# Fitting a Minibinder to Bacterial Phosphoglycerate Mutase

A tyrosine in a surface loop marked the binding site on the target, bacterial phosphoglycerate mutase. Beside it lay a helical surface with a hydrophobic middle and charged edges. Every structure and binding outcome described here was predicted by computation, not measured.

Target sequence: MGKLYMIRHGQASFGSENYDRLSEMGGEQSRTLANHMLAIGLAPDALYSGAMERQKDTARAMVDLYGERGVSLPGLRIEAAFNEYSSREIIVSYVEDLAGEDPSLAADLANFYSDRKAFQRVFEKILIRWVTGRYRKPGIVTWEAFRDRVNDGLKRIISENGRGRTIVIFTSGGPISAVIQTALGLSDENALRVAWQIANSSVTKFVYDGERLTLAAFNETAHLTLKKDPALVTYR

Starting binder, 79 residues: KSTKKEAKEAFKKIEKTMGELDAKLVVIILRIVKKAALETGEYNEATRDRYFNQVIDSIGIDDPDEREEFAELIEIPLD

Modelled complex:
């Protein structure tokens, strides 16, 4: 049986451009994860990252640490199939419709930039509307299309590597939840709700046999909790 | 108060500073909040200034010219 490790990127800087950079916390999470993987003897046969800067920066912490310690890694390959969807584009496209349907949204929007909970309530309502909506917005990827892109990319990677390999993919909550959705047969809404629980730098493990995937571990953060600092566990 | 042409030029200046999607989102948020206040009969210059300042301060816009550009953008009629 092969092993698949999907890692959510470290914490990103809030409000950044399309290629988000890691925050200082995100860098610490990434280094902590890299040390943990090295300490447990994780030896990938293949190493991938999505194309977003925060994903690549998280992967780079592993590459740099293993290199410093003289431990060989396969070359890091960039696979755009594991890019996150653009939540900014989705919010911009749906927020007016949802505000017309839900009068309470205006109060939360007045605090959108100043109150993390207000931001989160708006964000969740809009994204749920996005995946459950009755019609598609022009120029906005559907959840179905996003999910299919991720799963097709994973099929290519499994095919390229074959059976009995250890594959590590640095990505985001969206791609991880899309793969969980496929493995467990989740609804689109529940796939999003799972994504919101995935911590920065967390490790989600699957076992693969051909195209069949089995979820083996979800959202592991032991590398962070061993530091005994609750602030290291973030969901941004 | 402002023409459509002036609004487009104001938006382009703001877009250069913060990026198109973020600039659009701020303008949309301000207009939604203004519309809600109008529907309750609470909208006036004082409450507009409070709503505007609440949002604009939160995103860290300090440049007086950029603040004026946002202020002009929210006065364009919805539709």
């Amino acid at each position: 049986m092969g092993k698949l490790y999907m890692i959510r990127h470290g914490q990103a800087s809030f409000g950044s451009e399309n290629y988000d950079r890691l925050s200082e916390m995100g860098g610490e999470q990434s280094r902590t994860l890299a040390n943990h993987m090295l300490a447990i003897g994780l030896a990938p046969d293949a190493l991938y990252s999505g194309a977003m800067e925060r994903q690549k920066d998280t992967a780079r912490a592993m590459v740099d640490l293993y290199g410093e310690r003289g431990v060989s890694l396969p070359g890091l390959r960039i696979e755009a199939a594991f890019n996150e969807y653009s939540s900014r584009e989705i919010i911009v496209s749906y927020v007016e419709d949802l505000a017309g349907e839900d009068p309470s949204l205006a109060a939360d929007l007045a605090n959108f930039y100043s109150d993390r909970k207000a931001f989160q309530r708006v964000f969740e309502k809009i994204l749920i509307r996005w995946v459950t909506g009755r019609y598609r917005k022009p120029g906005i990827v559907t959840w179905e299309a996003f999910r299919d892109r991720v799963n097709d990319g994973l099929k290519r990677i499994i095919s390229e590597n074959g059976r009995g390999r250890t594959i590590v993919i640095f990505t985001s909550g969206g791609p991880i939840s899309a793969v969980i959705q496929t493995a467990l047969g989740l609804s689109d809404e529940n796939a999003l709700r799972v994504a919101w629980q995935i911590a920065n730098s967390s490790v989600t493990k699957f076992v693969y046999d051909g195209e069949r995937l089995t979820l083996a571990a979800f959202n592991e953060t032991a590398h962070l909790t061993l530091k005994k600092d609750p602030a290291l566990v973030t969901y941004r | 108060k402002s023409t459509k042409k002036e609004a487009k030029e104001a938006f382009k200046k703001i877009e250069k500073t913060m990026g198109e999607l973020d600039a659009k989102l701020v303008v949309i948020i301000l207009r939604i909040v203004k519309k809600a206040a109008l529907e309750t009969g609470e909208y006036n210059e004082a409450t507009r200034d409070r709503y505007f300042n609440q949002v604009i301060d939160s995103i860290g816009i300090d440049d007086p010219d950029e603040r004026e550009e946002f202020a002009e953008l929210i006065e364009i009629p919805l539709d």

In the starting model, binder Val26, Ile29, Val55, Ser58 and Ile59 surrounded that tyrosine, target Tyr113. Binder helix 2 laid Leu25, Ile29, Ile32 and Val33 along the hydrophobic surface. Each mutant was made from the best design so far, the incumbent, and compared with it.

## Helix 2 and the hydrophobic surface

D22P/V26Y made predicted binding much weaker, with no reliable pose. Binder Asp22 had formed a salt bridge with target Arg88, and Val26 had rested against Tyr113. Proline removed the charge and probably strained the helix, while tyrosine may have crowded the target's ring.

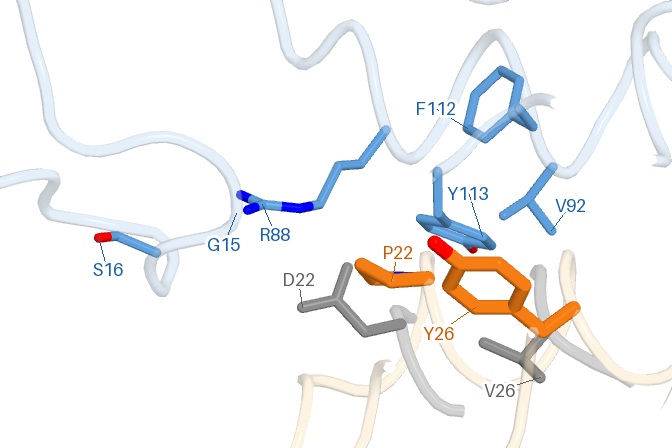
D22P/V26Y overlaid on the earlier pose near target Arg88 and Tyr113, with old side chains gray, new ones orange and target residues blue. Dashes in these pictures mark polar contacts in a single prediction; the text goes by what most predictions agree on, which may be fewer bonds.

With L25K/I32F, predicted binding was again far weaker and the pose uncertain. Binder Leu25 had covered target Ile91, Val92 and Phe112, an unpromising place for a charge. Ile32 had nestled among target Val95, Glu96, Ala99, Ala106 and Leu109, where a rigid ring might not fit.

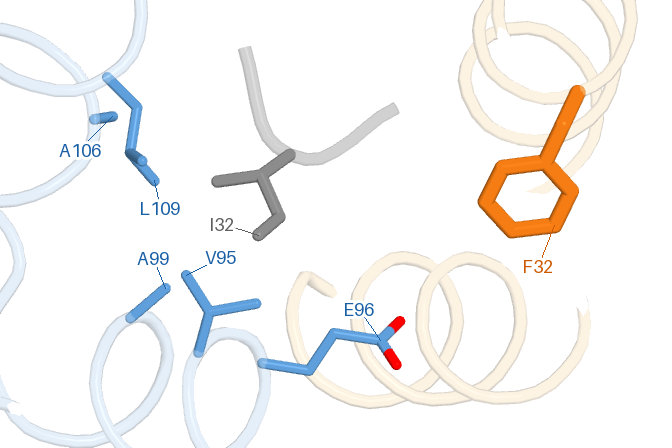
I32F overlaid on the earlier pose among target Val95, Ala99, Ala106 and Leu109.

I28E/I32Y/V33F also gave much weaker predicted binding and no dependable complex. Binder Ile28 had touched target Glu96, which would probably repel a glutamate. The aromatic rings added bulk where Ile32 and Val33 had both met target Leu109.

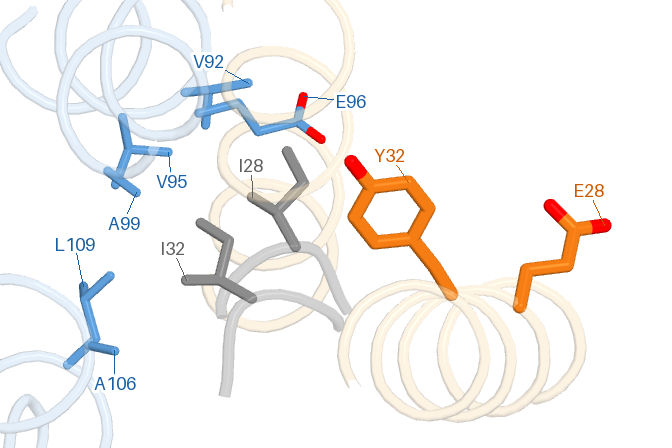
I32Y and I28E overlaid on the earlier pose near target Glu96 and Leu109.

For L21A/A36P/S58F, predicted binding was far weaker, and the binder could not be placed confidently. Its Leu21 had leaned on target Glu89, Ala36 had grazed Ala106, and Ser58 had adjoined Tyr113. Lost packing, a distorted helix or crowding could each have contributed.

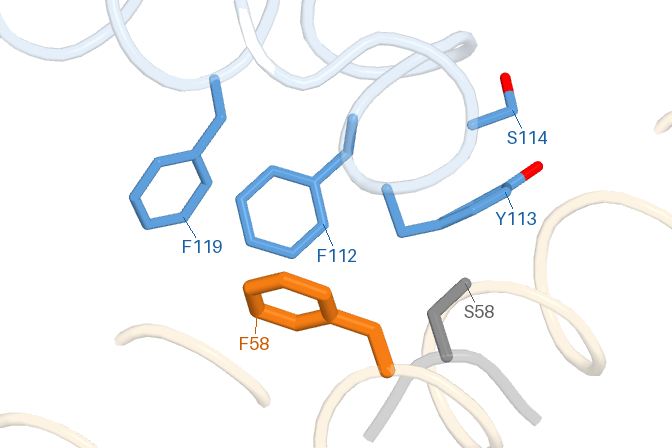
S58F beside target Phe112, Tyr113 and Ser114.

I32A/V33P/S58R left predicted binding much weaker and the pose unresolved. Alanine offered little of Ile32's hydrophobic surface, proline interrupted the helix where Val33 had met target Leu109 and Ala110, and arginine brought a long, charged chain toward Tyr113. Their effects could not be separated.

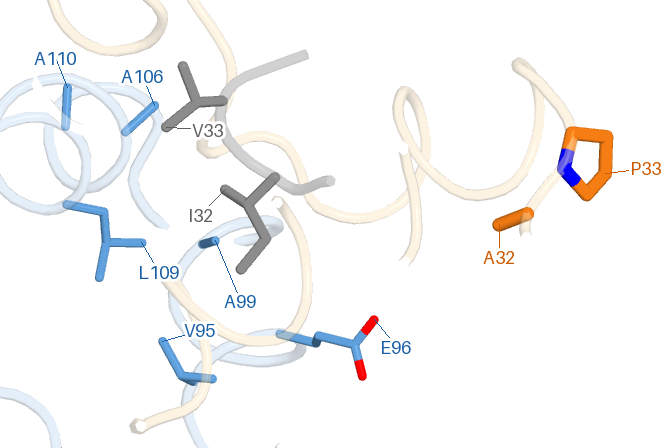
I32A and V33P overlaid on the earlier pose near target Ala106, Leu109 and Ala110.

## Around Ala110, Val92 and Glu96

A46E/Q54R left predicted binding essentially unchanged, so the incumbent stayed. Binder Gln54 had hydrogen-bonded to target Asn111 and the backbone of Ala110; arginine instead lay against Ala110. Those bonds thus seemed replaceable. Position 46 made no lasting contact in either form.

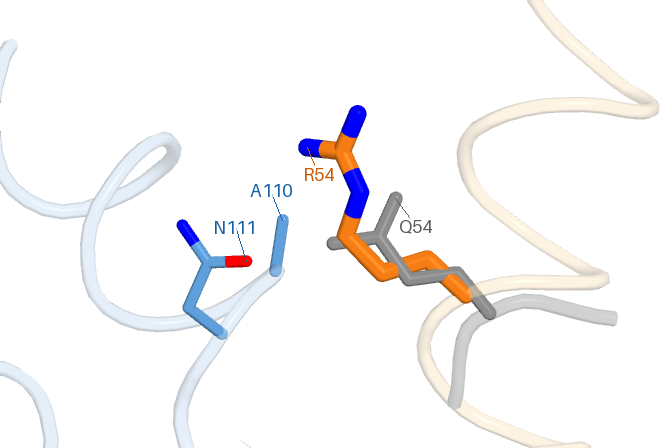
Q54R beside target Ala110 and Asn111.

Predicted binding was far weaker for L25K/I28L, which had no trustworthy pose. Leucine was a conservative replacement beside target Glu96, so suspicion fell on Lys25. Both mutants carrying it had fared badly, consistent with the cost of burying a charge against target Ile91, Val92 and Phe112.

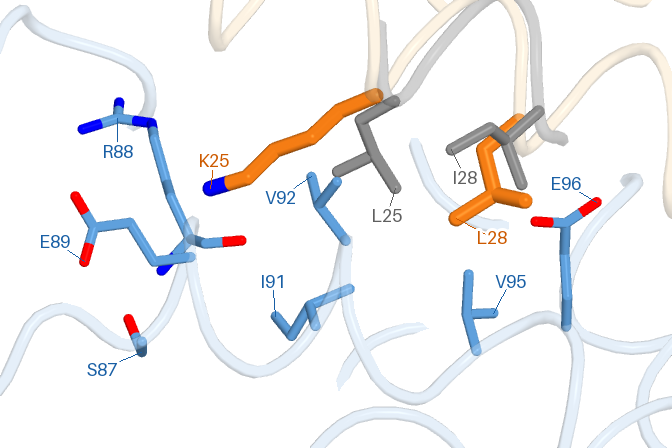
L25K/I28L overlaid on the earlier pose near target Ile91, Val92 and Glu96.

I28R/I59A gave stronger predicted binding and became the incumbent. Where binder Ile28 had merely touched target Glu96, arginine added a salt bridge to it, hydrogen-bonded to the Val92 backbone and packed against Val95. Binder Ala59 still reached Tyr113, and Leu21 gained contact with Val92. Arginine's long stem and charged tip plausibly suited this boundary between nonpolar and acidic surface, although neither mutation was tested alone.

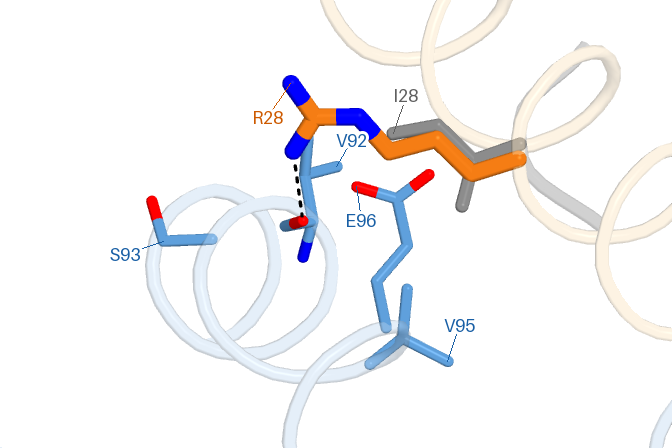
I28R beside target Val92, Val95 and Glu96.

With A7K/T40A/Q54R, predicted binding was stronger again, and all three mutations were carried forward. Binder Arg54 once more traded glutamine's hydrogen bonds for packing on target Ala110, while Leu21 lost contact with Arg88. Positions 7 and 40 had no steady target partner. Since Q54R had appeared in a neutral mutant, the contacts did not explain the gain.

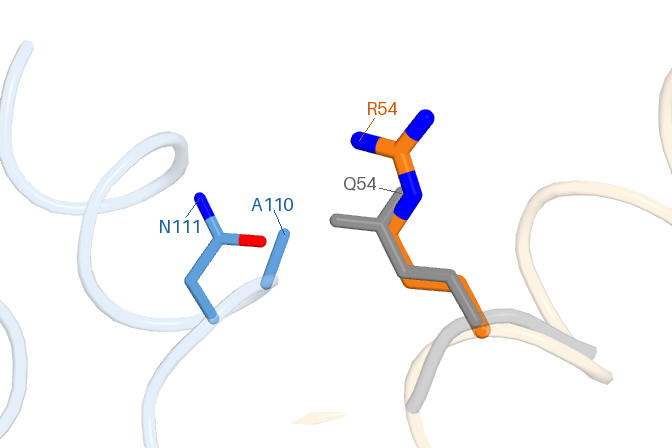
Q54R next to target Ala110 and Asn111.

## Beyond the contact surface

D49N/E72R made no appreciable difference to predicted binding and was not kept. Neither binder position, in helices 3 and 4 respectively, engaged the target consistently, which may explain why the charge changes were tolerated.

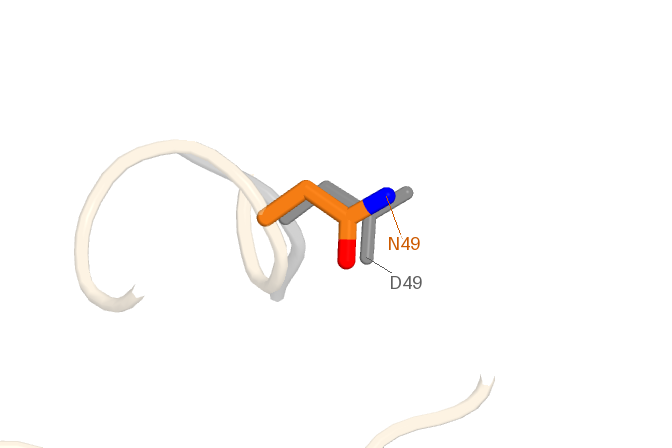
D49N, with no target residue close enough to draw.

E15A/Y43W produced stronger predicted binding and replaced the incumbent. Neither site made steady target contact before or after. Alanine might have stabilized binder helix 1, or tryptophan anchored its loop, but the interface offered no explanation.

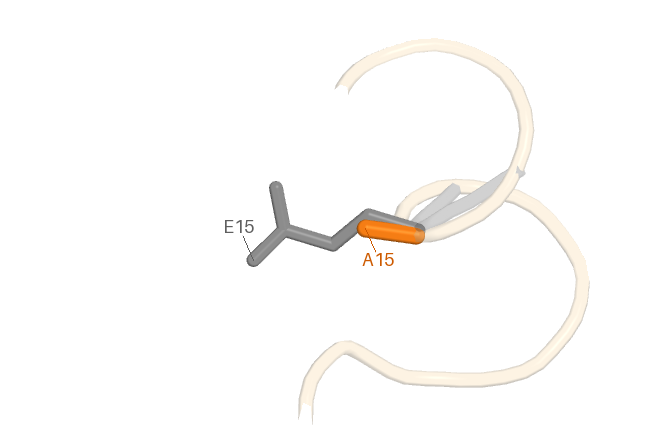
E15A, with no target residue in drawing range.

For K7A/T17I, predicted binding was much weaker. Both mutations lay in binder helix 1: Ala7, like lysine, had no steady partner, and Ile17 only brushed target Ser16. The contacts did not account for so large a loss.

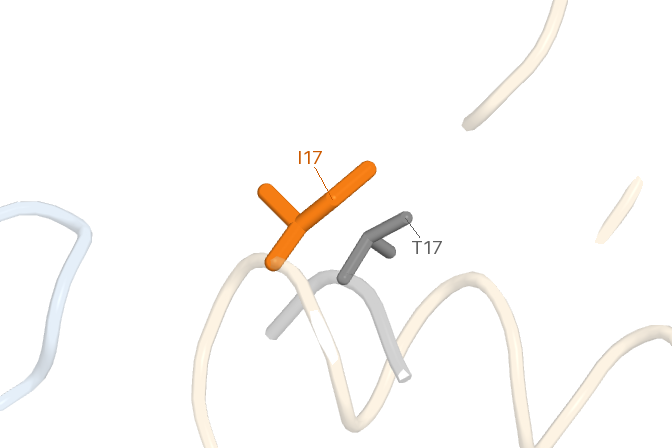
T17I, shown without target residues because none lay near enough.

## The Tyr113 cradle and its flanks

K4P/V26A made predicted binding far weaker. Binder Val26's packing against target Tyr113 gave way to a backbone hydrogen bond. Binder Ile32, Val55 and Ser58 lost contact with target Ala106, Ala110 and Ser114, respectively, although Asp22 gained packing on Arg88 and Tyr51 on Ala110. Proline made no steady contact but could have disturbed helix 1.

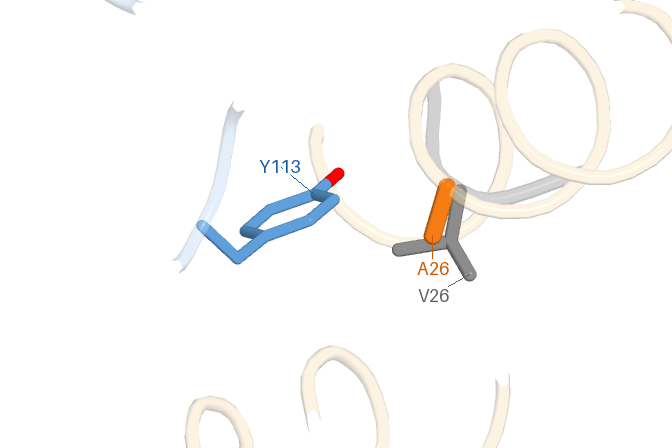
V26A beside target Tyr113.

Predicted binding held about level with S58A/D79S, and the incumbent remained. Binder Ala58 touched target Tyr113 and Ser114 just as serine had, suggesting that the hydroxyl was dispensable. Terminal residue 79 stayed uninvolved.

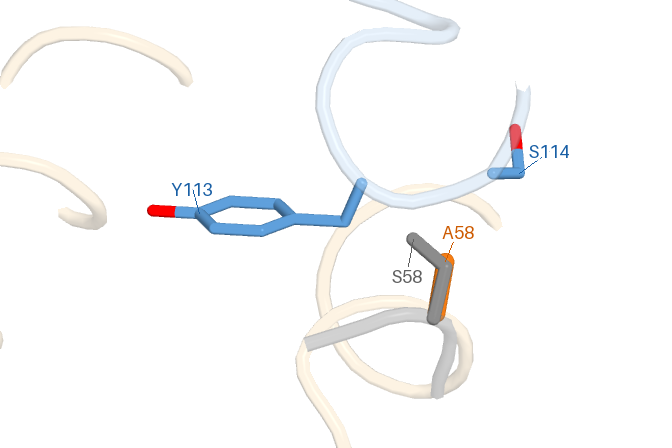
S58A beside target Tyr113 and Ser114.

V26A/A46E/S58A gave much weaker predicted binding. Binder Ala26 scarcely reached target Tyr113, Ala59 lost it, Ala58 left Ser114, and Val55 left Ala110. New contacts from binder Tyr51 to Ala110 and Arg54 to Asn111 did not compensate. A46E, still without a target partner, and S58A had each appeared in neutral mutants, making V26A the likeliest cause.

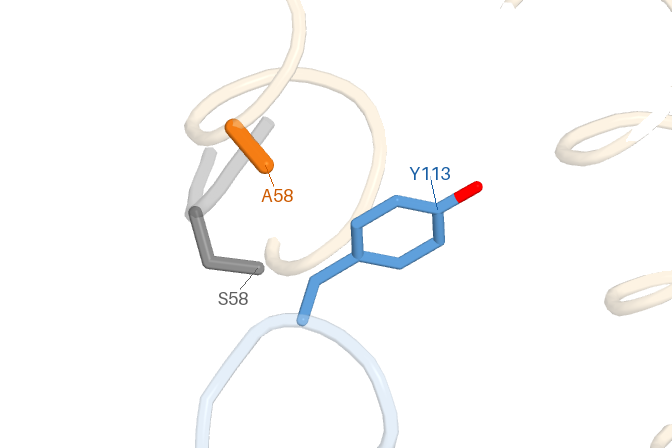
S58A beside target Tyr113, with the old binder laid onto the new pose.

With K24L/V26A, too, predicted binding was far weaker. Binder Leu24 preserved lysine's contact with target Val92, but Ala26 again only grazed Tyr113, and much the same rearrangement followed around positions 55, 58 and 59. Losses with different accompanying mutations suggested that valine's branched side chain helped seat the binder against the tyrosine.

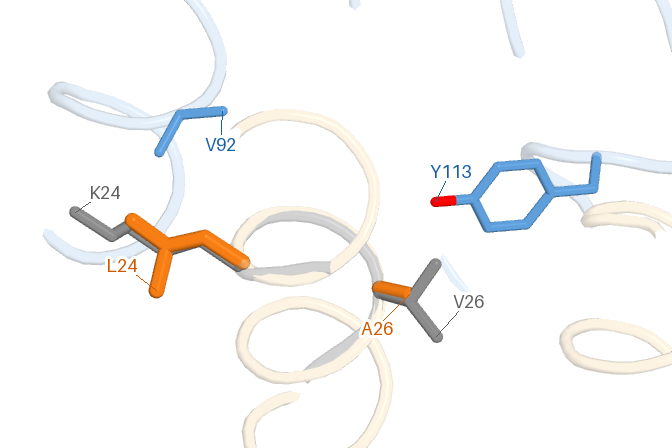
K24L/V26A near target Val92 and Tyr113.

V33F/A59W yielded much weaker predicted binding and no credible pose. Binder Val33 had fitted against target Ala110, and Ala59 against Tyr113. Position 59 had accommodated both isoleucine and alanine, but one or both of the new rings probably exceeded the available space.

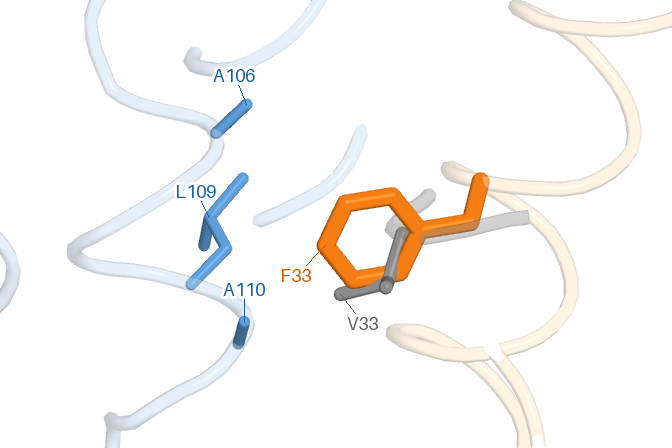
V33F beside target Ala106, Leu109 and Ala110.

For M18N/K24L/R28D, predicted binding was far weaker and the placement uncertain. Aspartate replaced binder Arg28, the salt-bridge partner of target Glu96, with a like charge, echoing the earlier glutamate there. Position 24 had bordered target Val92, and Met18 had lacked steady contact; those mutations may also have contributed.

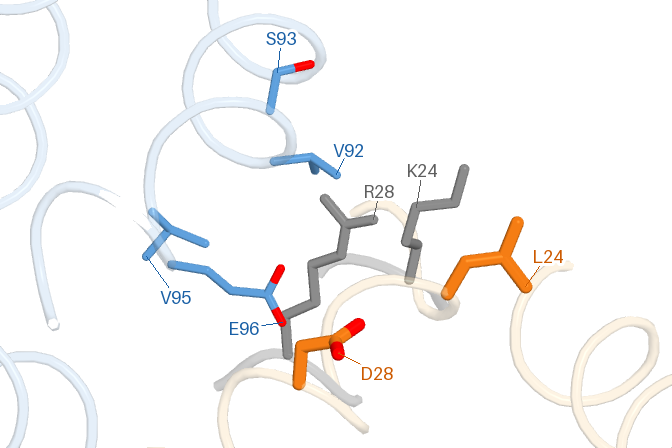
R28D and K24L overlaid on the earlier pose near target Val92, Val95 and Glu96.

## The assembled interface

The best design carried A7K/E15A/I28R/T40A/Y43W/Q54R/I59A. Its predicted binding was far stronger than that of the starting binder, and its interface was modelled with confidence.

Final binder: KSTKKEKKEAFKKIAKTMGELDAKLVVRILRIVKKAALEAGEWNEATRDRYFNRVIDSAGIDDPDEREEFAELIEIPLD

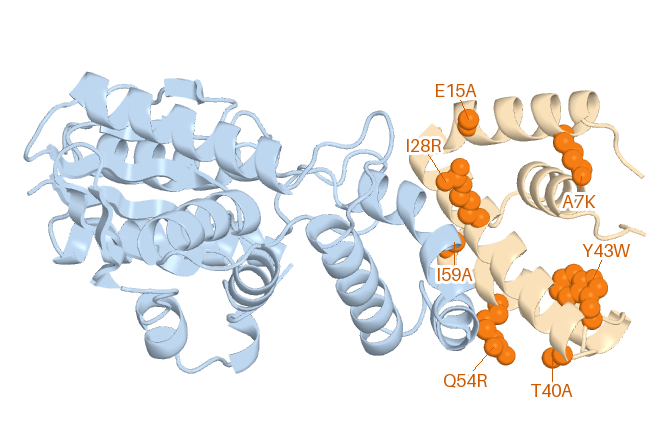
The final complex, with the target pale blue, the binder pale orange and side chains differing from the start as orange spheres.

## What the target wanted

The predictions favored an aliphatic stripe on binder helix 2: Leu25 against target Ile91, Val92 and Phe112; Ile29 against Leu109, Phe112 and Tyr113; Ile32 between Val95 and Leu109; and Val33 against Ala110. Around target Tyr113, they favored valine at binder position 26, serine or alanine at 58, and nothing bulky at 59.

At the edges, the preferred design paired opposite charges, binder Asp22 with target Arg88 and binder Arg28 with target Glu96. Position 54 accepted glutamine or arginine.

The predictions argued against lysine at 25, alanine at 26, acids at 28, prolines within helices, and aromatic rings at the snug positions 26, 32, 33, 58 and 59. Because mutations came in groups, these cautions remained inferences, firmest for alanine at 26.